# Antibody Fv edits against a Nitrospinaceae catalase

The surface covered by the binder comprised a helix near the target's N terminus, a pair of strands with the turn between them, and a helix and loop near the C terminus. The target was a catalase from Nitrospinaceae, possibly a single domain of it. Every structure and binding outcome described here was computed rather than measured.

Target sequence: MELSEEEHRILAELRARDAEVRAHEQAHLAAAGPYANGAPTYEYQTGPDGKQYAVGGEVSIDTSPVPGDPQATARKAQAIKRAALAPRDPSAQDRKVAGQAAQLEAQARQEVQAEKAEEKKEAAESQNNSSPAEAGDASTSNSDSPSESGQDAPFAKRVTDSFKPASIASGNLLDIIS

Starting Fv: VH: QVQLKESGPGLVAPSQSLSITCTVSGFSLTSYNVNWVRQPPGKGLEWLGMIPIDLPPVYNSALKSRLSISKDNSKSQVFLKMNSLHTDDTARYYCARARMDILEYWGQGTTLTVSS VL: DIQMTQSPASLSASVGETVTITCRASGNIGIFLAWYQQKQGKSPQLLVYYASILKDGVPSRFSGSGSGTQYSLKINSLQPEDFGSYYCQHTIRNKTTFGGGTKLEIK

A model of the two together, with the target as the first chain:
Amino acid sequence: MELSEEEHRILAELRARDAEVRAHEQAHLAAAGPYANGAPTYEYQTGPDGKQYAVGGEVSIDTSPVPGDPQATARKAQAIKRAALAPRDPSAQDRKVAGQAAQLEAQARQEVQAEKAEEKKEAAESQNNSSPAEAGDASTSNSDSPSESGQDAPFAKRVTDSFKPASIASGNLLDIIS
Amino acid sequence: QVQLKESGPGLVAPSQSLSITCTVSGFSLTSYNVNWVRQPPGKGLEWLGMIPIDLPPVYNSALKSRLSISKDNSKSQVFLKMNSLHTDDTARYYCARARMDILEYWGQGTTLTVSS
Amino acid sequence: DIQMTQSPASLSASVGETVTITCRASGNIGIFLAWYQQKQGKSPQLLVYYASILKDGVPSRFSGSGSGTQYSLKINSLQPEDFGSYYCQHTIRNKTTFGGGTKLEIK
């Protein structure tokens, strides 16, 4: 089909947008690494040549906490934040995902600090308990198991509504074609 | 000459299903998208959906659960099926050939009345 | 999904007048807007595509303009054959929505 000069201009704009969208989603995908839930998905526009051009897209990201491991959760959250902001011009949705990841990172780092504080407290109590009181009466010891050790409710288990898989998308759909 | 002609049942009871056939001539369904549009009496145009050359159909989001569009390229026919009809589905139904998603050639339409 | 708000819903004008019909999209549709004319009892006919390109055979007294979310169809020097209904349509992302229509009546 023979295209008019105006239709050629429109086609050039669609090709430029297609390249921009694909680069944007590839930046998300590359930065998300193991946390991407598959290949990018695209929205298409039919051009004057009858071909399909990507004009929007997204990458789905696994934002769930790492079970039982707040340090790993913090590292994952930091990686997700970087992935959301990887493109040159992050969308509003990209920035929202980055904010959610920053909140998860902060919560995970708080949990790491709480675990370190509890370990310090236990070590200090162990030092205090090793201070000798009068040893002569300690021949009889009934040790009760005061609580089950080995906390079974780590940060990831207590966050029952972990982040759902999030989508990172090109935010400026068709802004270039005006 | 590019032509599209809709044919359907005319009158259907509520809760039943609609099936309308668009028979095309003067072009190939392997080269052009076809769209479905309806117009209730005295009201405006409502896009229903379209079937691309070689991709799955796309539907109006509000009607998607009730719509099915398919085609038979060898018979030059496009089919619209709509389930669970209401009286509000009374309208003139058009098929149209698209270029760049622009509806350049329209059929004359066929009227569907949904009534008990 | 993107909704189209078309105004006015009806318009009375005399032969020789200039009228403008507008469409507003609920989100950016760029240039992917078309205008149709429908005369009483007939199928719609394409007038304008890509917001501003006249279909072959459409008189130059018709003009389309706009981008982003605001679009207009202008008809200069109305003729008797111009009376009827007018619809805008977005064509973005292989989906489409029509505006509510404008009935242009002779005064």
């Amino acid at each position: 089909m023979e295209l008019s000069e105006e239709e050629h201009r429109i086609l050039a704009e669609l090709r430029a947008r297609d390249a921009e969208v694909r680069a944007h989603e590839q930046a998300h995908l590359a930065a998300a690494g193991p946390y991407a839930n598959g290949a990018p998905t695209y929205e298409y526009q039919t051009g004057p040549d009858g071909k399909q051009y990507a004009v929007g897209g997204e990458v789905s990201i696994d934002t769930s906490p790492v079970p039982g491991d707040p340090q790993a959760t913090a590292r994952k959250a930091q990686a997700i934040k970087r992935a959301a902001l990887a493109p040159r011009d992050p969308s509003a949705q990209d920035r929202k995902v980055a904010g959610q990841a920053a909140q998860l990172e902060a919560q995970a780092r708080q949990e790491v600090q709480a675990e370190k504080a509890e370990e310090k407290k236990e070590a200090a109590e162990s030092q205090n308990n090793s201070s000798p009181a009068e040893a002569g009466d300690a021949s009889t010891s009934n040790s009760d198991s005061p609580s089950e050790s080995g906390q079974d409710a780590p940060f990831a288990k207590r966050v029952t509504d972990s982040f759902k898989p999030a989508s990172i998308a090109s935010g400026n759909l068709l802004d270039i074609i005006s | 000459q590019v032509q599209l002609k809709e044919s359907g049942p005319g009158l259907v009871a509520p809760s039943q299903s609609l099936s309308i056939t668009c028979t095309v001539s003067g072009f190939s369904l392997t080269s052009y998208n076809v769209n479905w549009v309806r117009q209730p009496p005295g009201k405006g145009l409502e896009w229903l959906g379209m079937i691309p050359i070689d991709l799955p159909p796309v539907y109006n989001s509000a009607l998607k659960s009730r719509l099915s569009i398919s085609k038979d390229n060898s018979k030059s026919q496009v089919f619209l099926k709509m389930n669970s009809l209401h009286t509000d589905d009374t309208a003139r139904y058009y098929c149209a050939r698209a270029r760049m998603d622009i509806l350049e050639y329209w059929g004359q339409g066929t009227t569907l009345t949904v009534s008990s | 999904d993107i909704q189209m708000t078309q105004s006015p819903a009806s318009l009375s004008a005399s032969v020789g007048e200039t009228v403008t019909i507008t469409c507003r999209a609920s989100g950016n549709i760029g240039i992917f807007l078309a205008w149709y004319q429908q005369k009483q009892g007939k199928s719609p006919q394409l007038l304008v595509y890509y917001a501003s390109i006249l279909k072959d055979g459409v008189p130059s007294r018709f003009s389309g303009s706009g981008s982003g979310t605001q679009y207009s169809l202008k008809i200069n020097s109305l003729q008797p054959e111009d009376f009827g209904s007018y619809y805008c349509q977005h064509t973005i992302r292989n989906k489409t929505t029509f505006g509510g229509g404008t009935k242009l009546e002779i005064k």

Binder residues carry H: for the heavy chain or L: for the light chain, and target residues have no prefix. Numbering is sequential along each chain. Each mutant was made from, and compared with, the best design so far, called the reference. The first reference was the starting Fv, which could not be placed confidently on the target.

1. Changing I to Y at position L:31 and F to Q at position L:32, both in CDR-L1, was predicted to diminish binding. Neither mutant nor reference had a reliable pose, so contacts could not explain the difference. The edits were dropped.

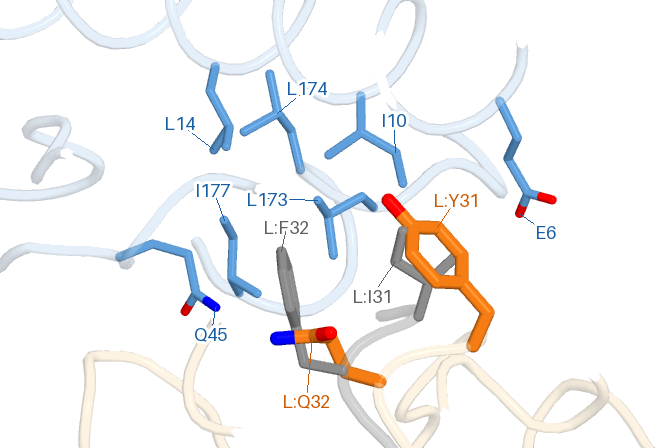
I to Y at L:31 and F to Q at L:32 near I10, L14 and Q45, with old side chains gray, new ones orange and target residues blue. Only one of the repeated predictions is pictured each time, with dashes for its possible hydrogen bonds; only those that persist from model to model count as bonds in the text.

2. With R to K at position H:99 (CDR-H3) and F to W at position L:32, the mutant scored above the reference and replaced it. A defined pose emerged, in which H:K99 formed a salt bridge with E7. L:W32 lay against L14, Q45 and F163 and hydrogen-bonded to the V159 backbone. An indole offers a broad nonpolar face and a hydrogen-bond donor, which plausibly suited this patch, though either edit could have driven the gain.

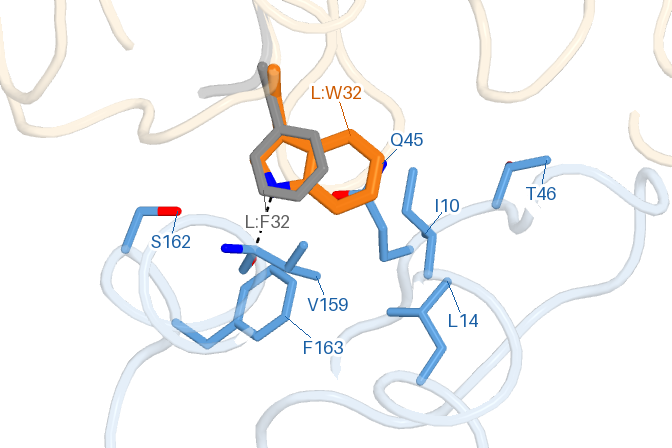
F to W at L:32 near L14, Q45, V159 and F163, with the old binder laid onto the new pose.

3. M to Y at position H:100 (CDR-H3) and N to Q at position L:94 (CDR-L3) left predicted binding about the same. The tyrosine traded methionine's packing against I10 and G47 for a hydrogen bond to E7. The glutamine kept the bond to Q52 but lost those to T46. Gains and losses may have cancelled, and the reference stood.

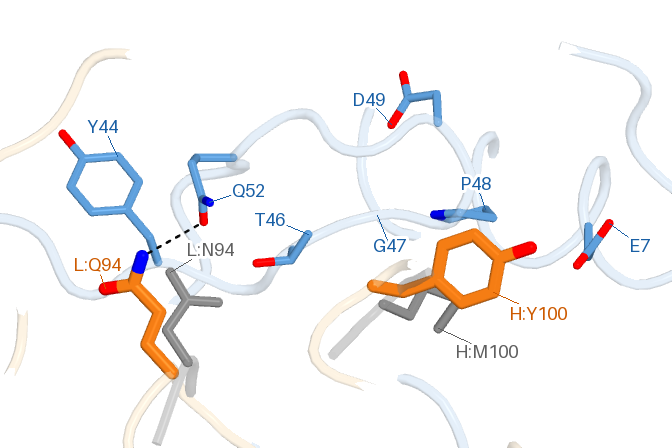
M to Y at H:100 and N to Q at L:94, with E7, Y44, T46, P48 and Q52.

4. The mutant carrying K to D at position H:99 and N to V at position L:28 (CDR-L1) scored far below the reference and was discarded. It had no dependable pose. Aspartate in place of the lysine paired with E7 would probably repel that glutamate, although altering L:N28, which had rested against S162, may also have mattered.

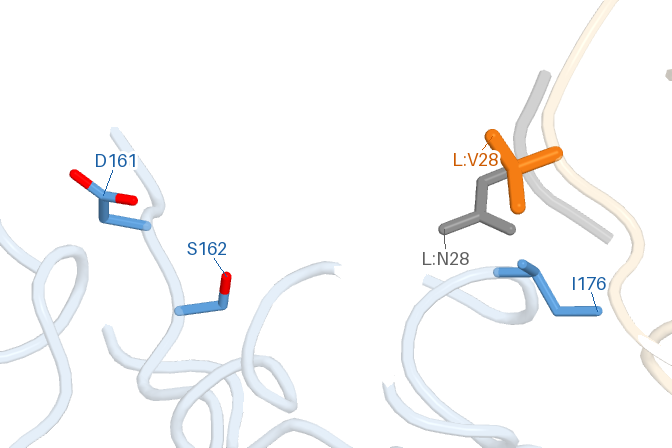
N to V at L:28, with D161, S162 and I176.

5. P to F at position H:52 (CDR-H2) and R to Y at position L:93 (CDR-L3) were predicted to boost binding, and both were kept. H:F52 touched Q52, as the proline had. L:Y93 gave up arginine's salt bridge with E43 but still lay against that residue, added V55, F163 and K164, and retained the backbone hydrogen bond to Q45. Broader aromatic packing may have outweighed the lost charge pair.

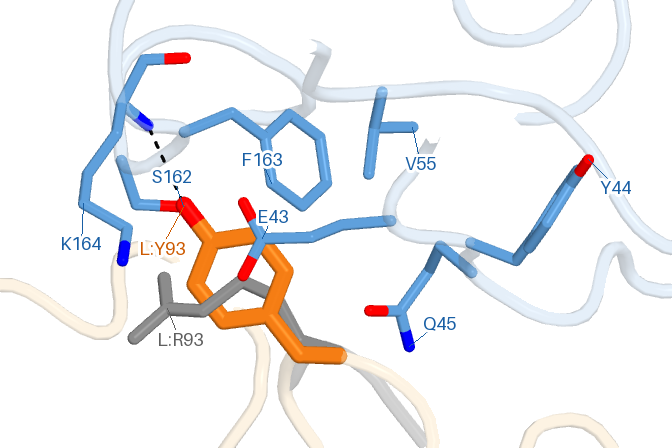
R to Y at L:93, with E43, Q45, V55, F163 and K164.

6. After I to L at position L:31 and Y to P at position L:50 (CDR-L2), the Fv was predicted to bind far more weakly. In the reference, L:I31 contacted I10, F155, R158 and V159, while L:Y50 touched I10 and hydrogen-bonded to E7. The mutant could not be placed reliably and was set aside. Proline may have distorted its loop, or leucine's different branching may have fitted poorly.

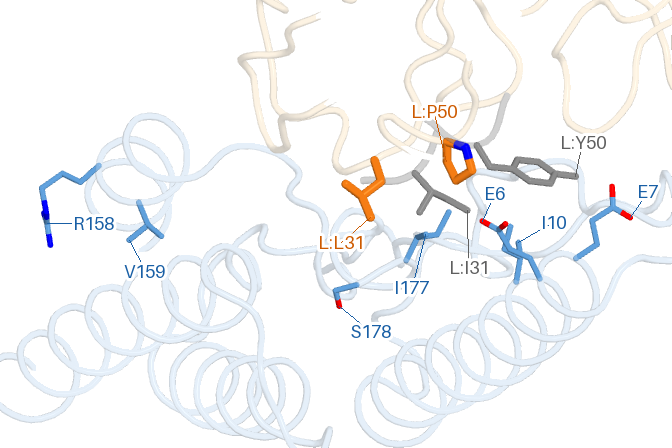
I to L at L:31 and Y to P at L:50, with E7, I10, R158 and V159.

7. L to G at position H:55 (CDR-H2) with Y to I at position L:50 scored above the reference, and both edits were carried forward. The edited sites did not explain this: glycine lost leucine's contact with Q52, and isoleucine lost the bond to E7 and only grazed I10. Elsewhere, H:N33 gained a hydrogen bond to the G50 backbone and H:F52 reached T46, so the smaller residues perhaps let the heavy chain settle better.

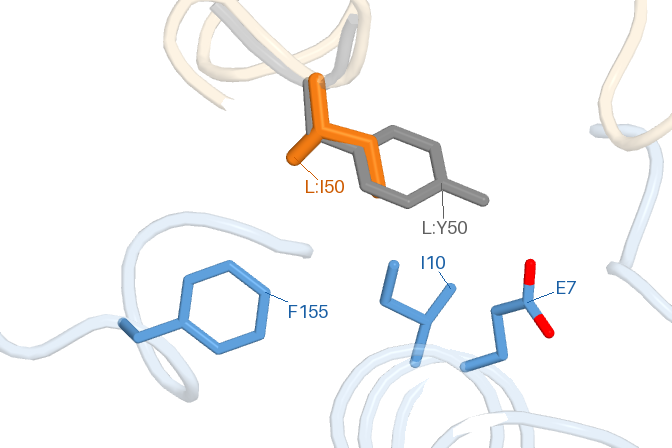
Y to I at L:50, with E7, I10 and F155.

8. M to F at position H:100 and I to S at position L:92 (CDR-L3) were predicted to diminish binding sharply and were not kept. Phenylalanine preserved methionine's contacts and added E7, but serine lost isoleucine's packing against S162 and F163. The pose shifted, and CDR-L1 let go of R158, V159 and S162. This suggested a need for bulk at L:92, though that edit was not tested alone.

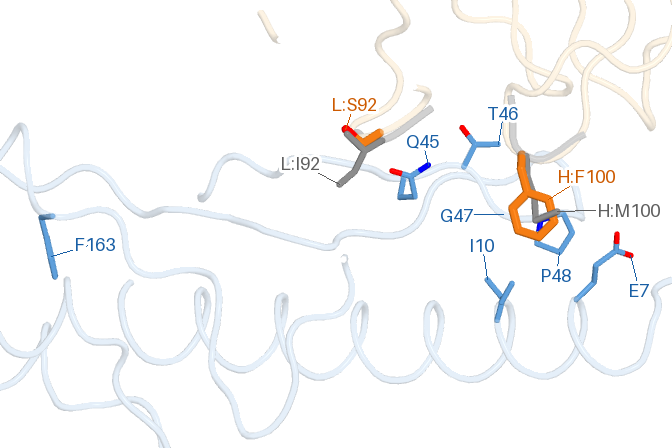
M to F at H:100 and I to S at L:92, with E7, I10, Q45, P48 and F163.

9. Reverting W to F at position L:32 and Y to R at position L:93 gave a mutant predicted to bind more weakly, so the reference stayed. Phenylalanine retained only the Q45 contact. Arginine recovered the E43 salt bridge but lost V55 and F163. The charge pair apparently could not make up for the packing lost around F163.

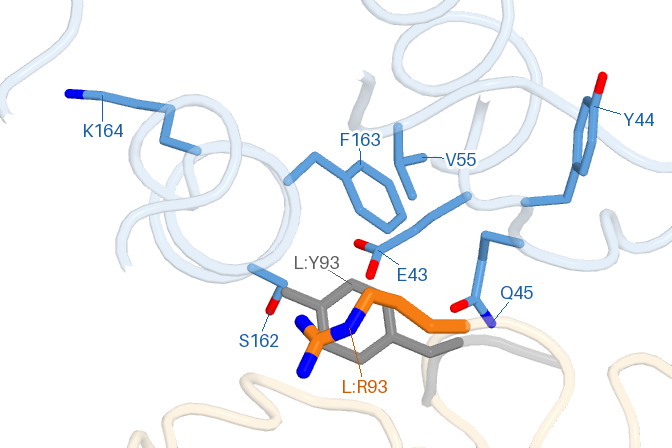
Y to R at L:93, with E43, Q45, V55 and F163.

10. D to Y at position H:54 (CDR-H2) and K to W at position H:99 scored far below the reference and were dropped. No trustworthy pose remained. H:D54 had only brushed K51, whereas H:K99 had paired with E7 and lain against M1 and P48, making the bulky, uncharged tryptophan the likelier cause.

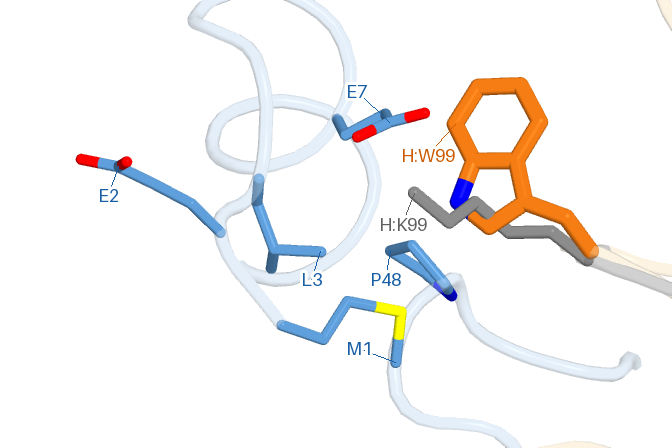
K to W at H:99 near M1, E7 and P48, with the mutant laid onto the reference pose.

11. N to H at position H:33 (CDR-H1) and I to Q at position L:31 were predicted to diminish binding, and neither was retained. Histidine touched T46 instead of bonding to the G50 backbone, and glutamine left R158 and V159 for L174. The pose moved, taking H:F52 off T46 and Q52. Both original residues may have helped to seat the Fv.

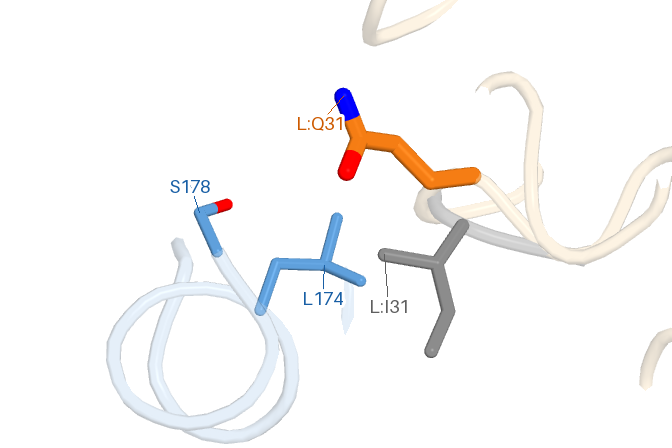
I to Q at L:31 near L174 and S178, with the old binder laid onto the new pose.

12. With I to Y at position L:92 and Y to L at position L:93, the mutant scored about level with the reference, which remained in place. L:Y92 preserved the packing against S162 and F163 and added a bond to the S162 backbone. L:L93 held E43 and F163 but lost V55 and the bonds to S162 and K164. The new tyrosine possibly compensated for the old one.

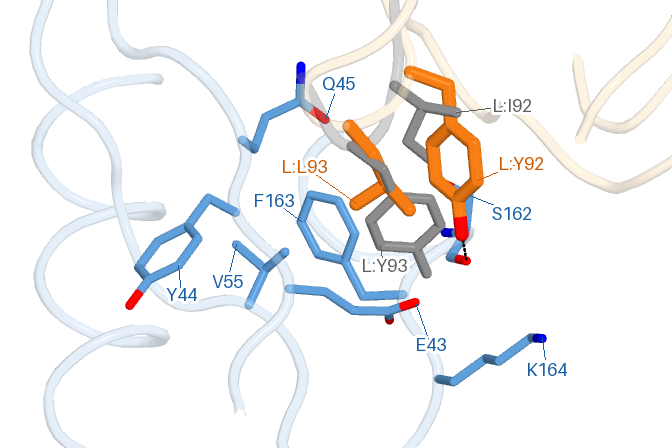
I to Y at L:92 and Y to L at L:93, with E43, V55, S162 and F163.

13. Y to L at position L:93 and N to T at position L:94 produced an Fv predicted to bind more weakly, which was set aside. Here leucine did not reach F163. Threonine still bonded to Y44 and T46 but lost asparagine's bond to Q52 and its packing along the strand. The pose shifted and CDR-L1 contacts fell away, perhaps because CDR-L3 was less well anchored.

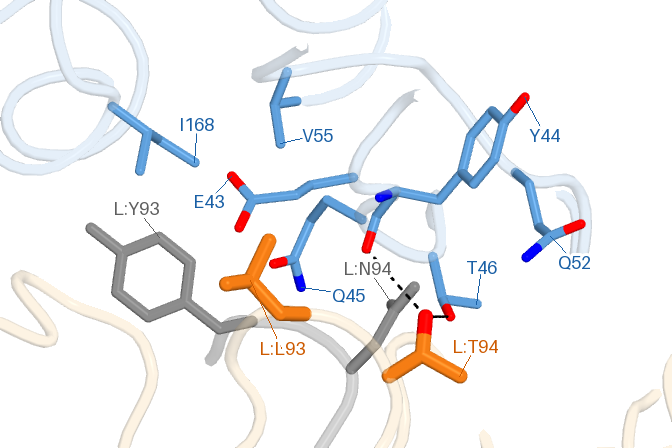
Y to L at L:93 and N to T at L:94, with E43, Y44, T46 and Q52.

14. K to R at position H:99 and N to T at position L:94 scored far below the reference and were rejected. Arginine kept the E7 salt bridge but not the packing against M1 and P48, and threonine held only a bond to T46. CDR-L1 again lost contacts. Charge alone may have been insufficient at H:99, but the edits' effects could not be separated.

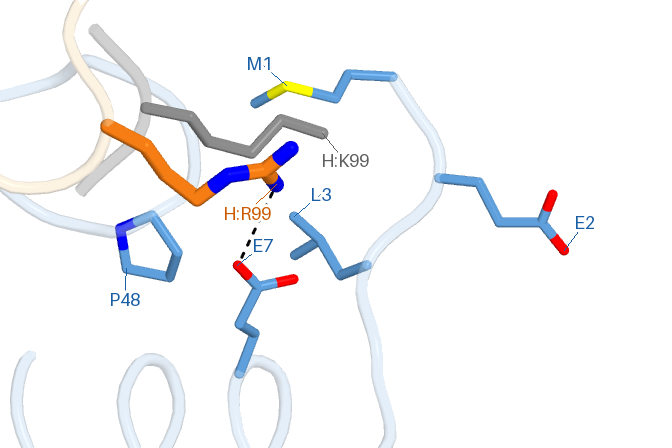
K to R at H:99, with M1, E7 and P48.

15. F to A at position H:52 and M to Y at position H:100 were predicted to diminish binding, leaving the reference unchanged. Alanine lost T46 and scarcely reached Q52, while tyrosine again exchanged I10 for a bond to E7. H:N33 also came off G50. Since this tyrosine had been tolerated in mutant 3, removing the ring at H:52 seemed the likelier cause.

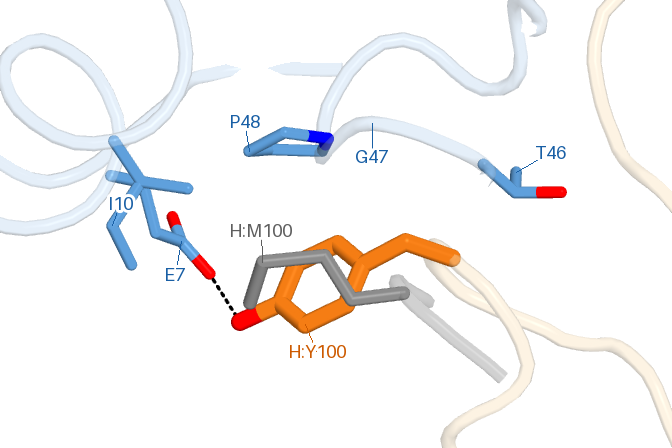
M to Y at H:100, with E7, I10, T46, G47 and P48.

16. The mutant with W to Q at position L:32 and Y to S at position L:93 was predicted to bind far more weakly and was discarded. In a shifted pose, glutamine bonded to Q45 and serine to the Y44 backbone, but neither reached L14, V55 or F163. Smaller polar side chains appeared to be poor substitutes on this nonpolar surface.

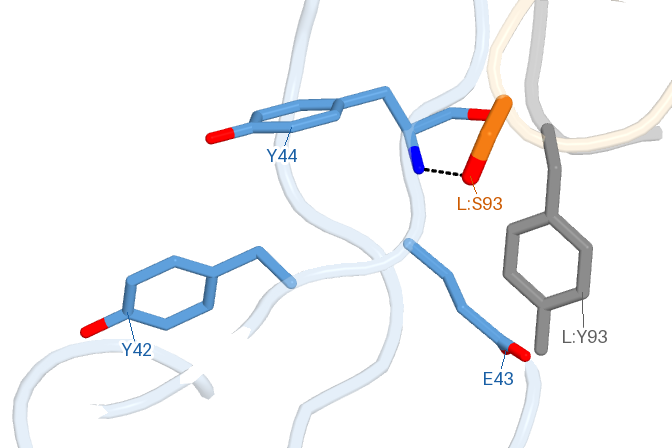
Y to S at L:93 near Y42, E43 and Y44, with the old binder laid onto the new pose.

17. K to M at position H:99 and Y to L at position L:93 scored far below the reference, with no credible pose, and were dropped. Methionine resembles lysine in shape but cannot form a salt bridge with E7. Mutants 12 and 13 had kept a pose with L:L93, which pointed to the missing charge as the main problem.

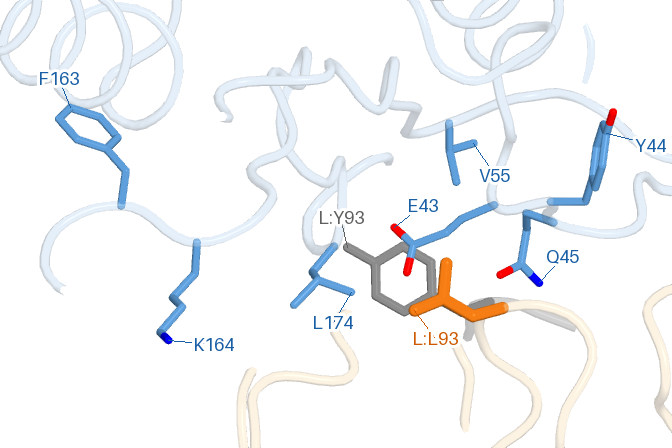
Y to L at L:93, with E43, Q45, V55 and F163.

The best design overall was mutant 7, which scored far above the starting Fv and had a moderately confident predicted interface. It differed from the start by H:F52, H:G55, H:K99, L:W32, L:I50 and L:Y93.

Final Fv: VH: QVQLKESGPGLVAPSQSLSITCTVSGFSLTSYNVNWVRQPPGKGLEWLGMIFIDGPPVYNSALKSRLSISKDNSKSQVFLKMNSLHTDDTARYYCARAKMDILEYWGQGTTLTVSS VL: DIQMTQSPASLSASVGETVTITCRASGNIGIWLAWYQQKQGKSPQLLVYIASILKDGVPSRFSGSGSGTQYSLKINSLQPEDFGSYYCQHTIYNKTTFGGGTKLEIK

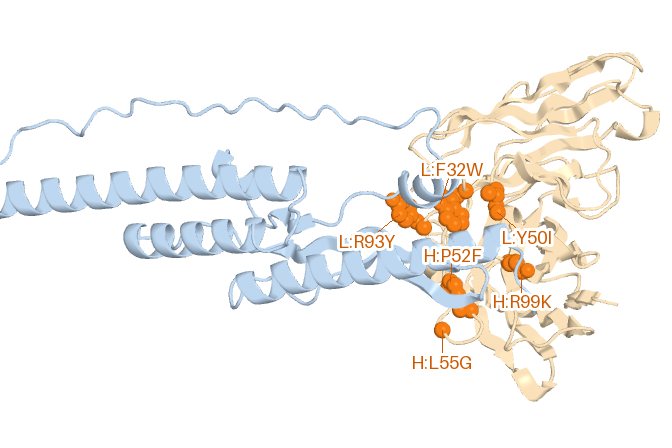
The final complex, with the target pale blue, the binder pale orange and side chains that differ from the start as orange spheres.

Because edits came in pairs, preferences at single positions remained inferences. The predictions favored lysine at H:99, paired with E7 and lying against M1 and P48. Around F163 they favored large side chains with nonpolar surface: tryptophan at L:32, tyrosine at L:93 and isoleucine at L:92, with L:Y92 plus L:L93 a comparable alternative. Along the strands and turn, they favored hydrogen-bonding asparagines at L:94 and H:33 and an aromatic ring at H:52, while isoleucine at L:31 covered R158 and V159. Changes to avoid, by these predictions, were replacing H:K99, placing small polar residues at L:32, L:92 or L:93, and introducing threonine at L:94 or proline at L:50.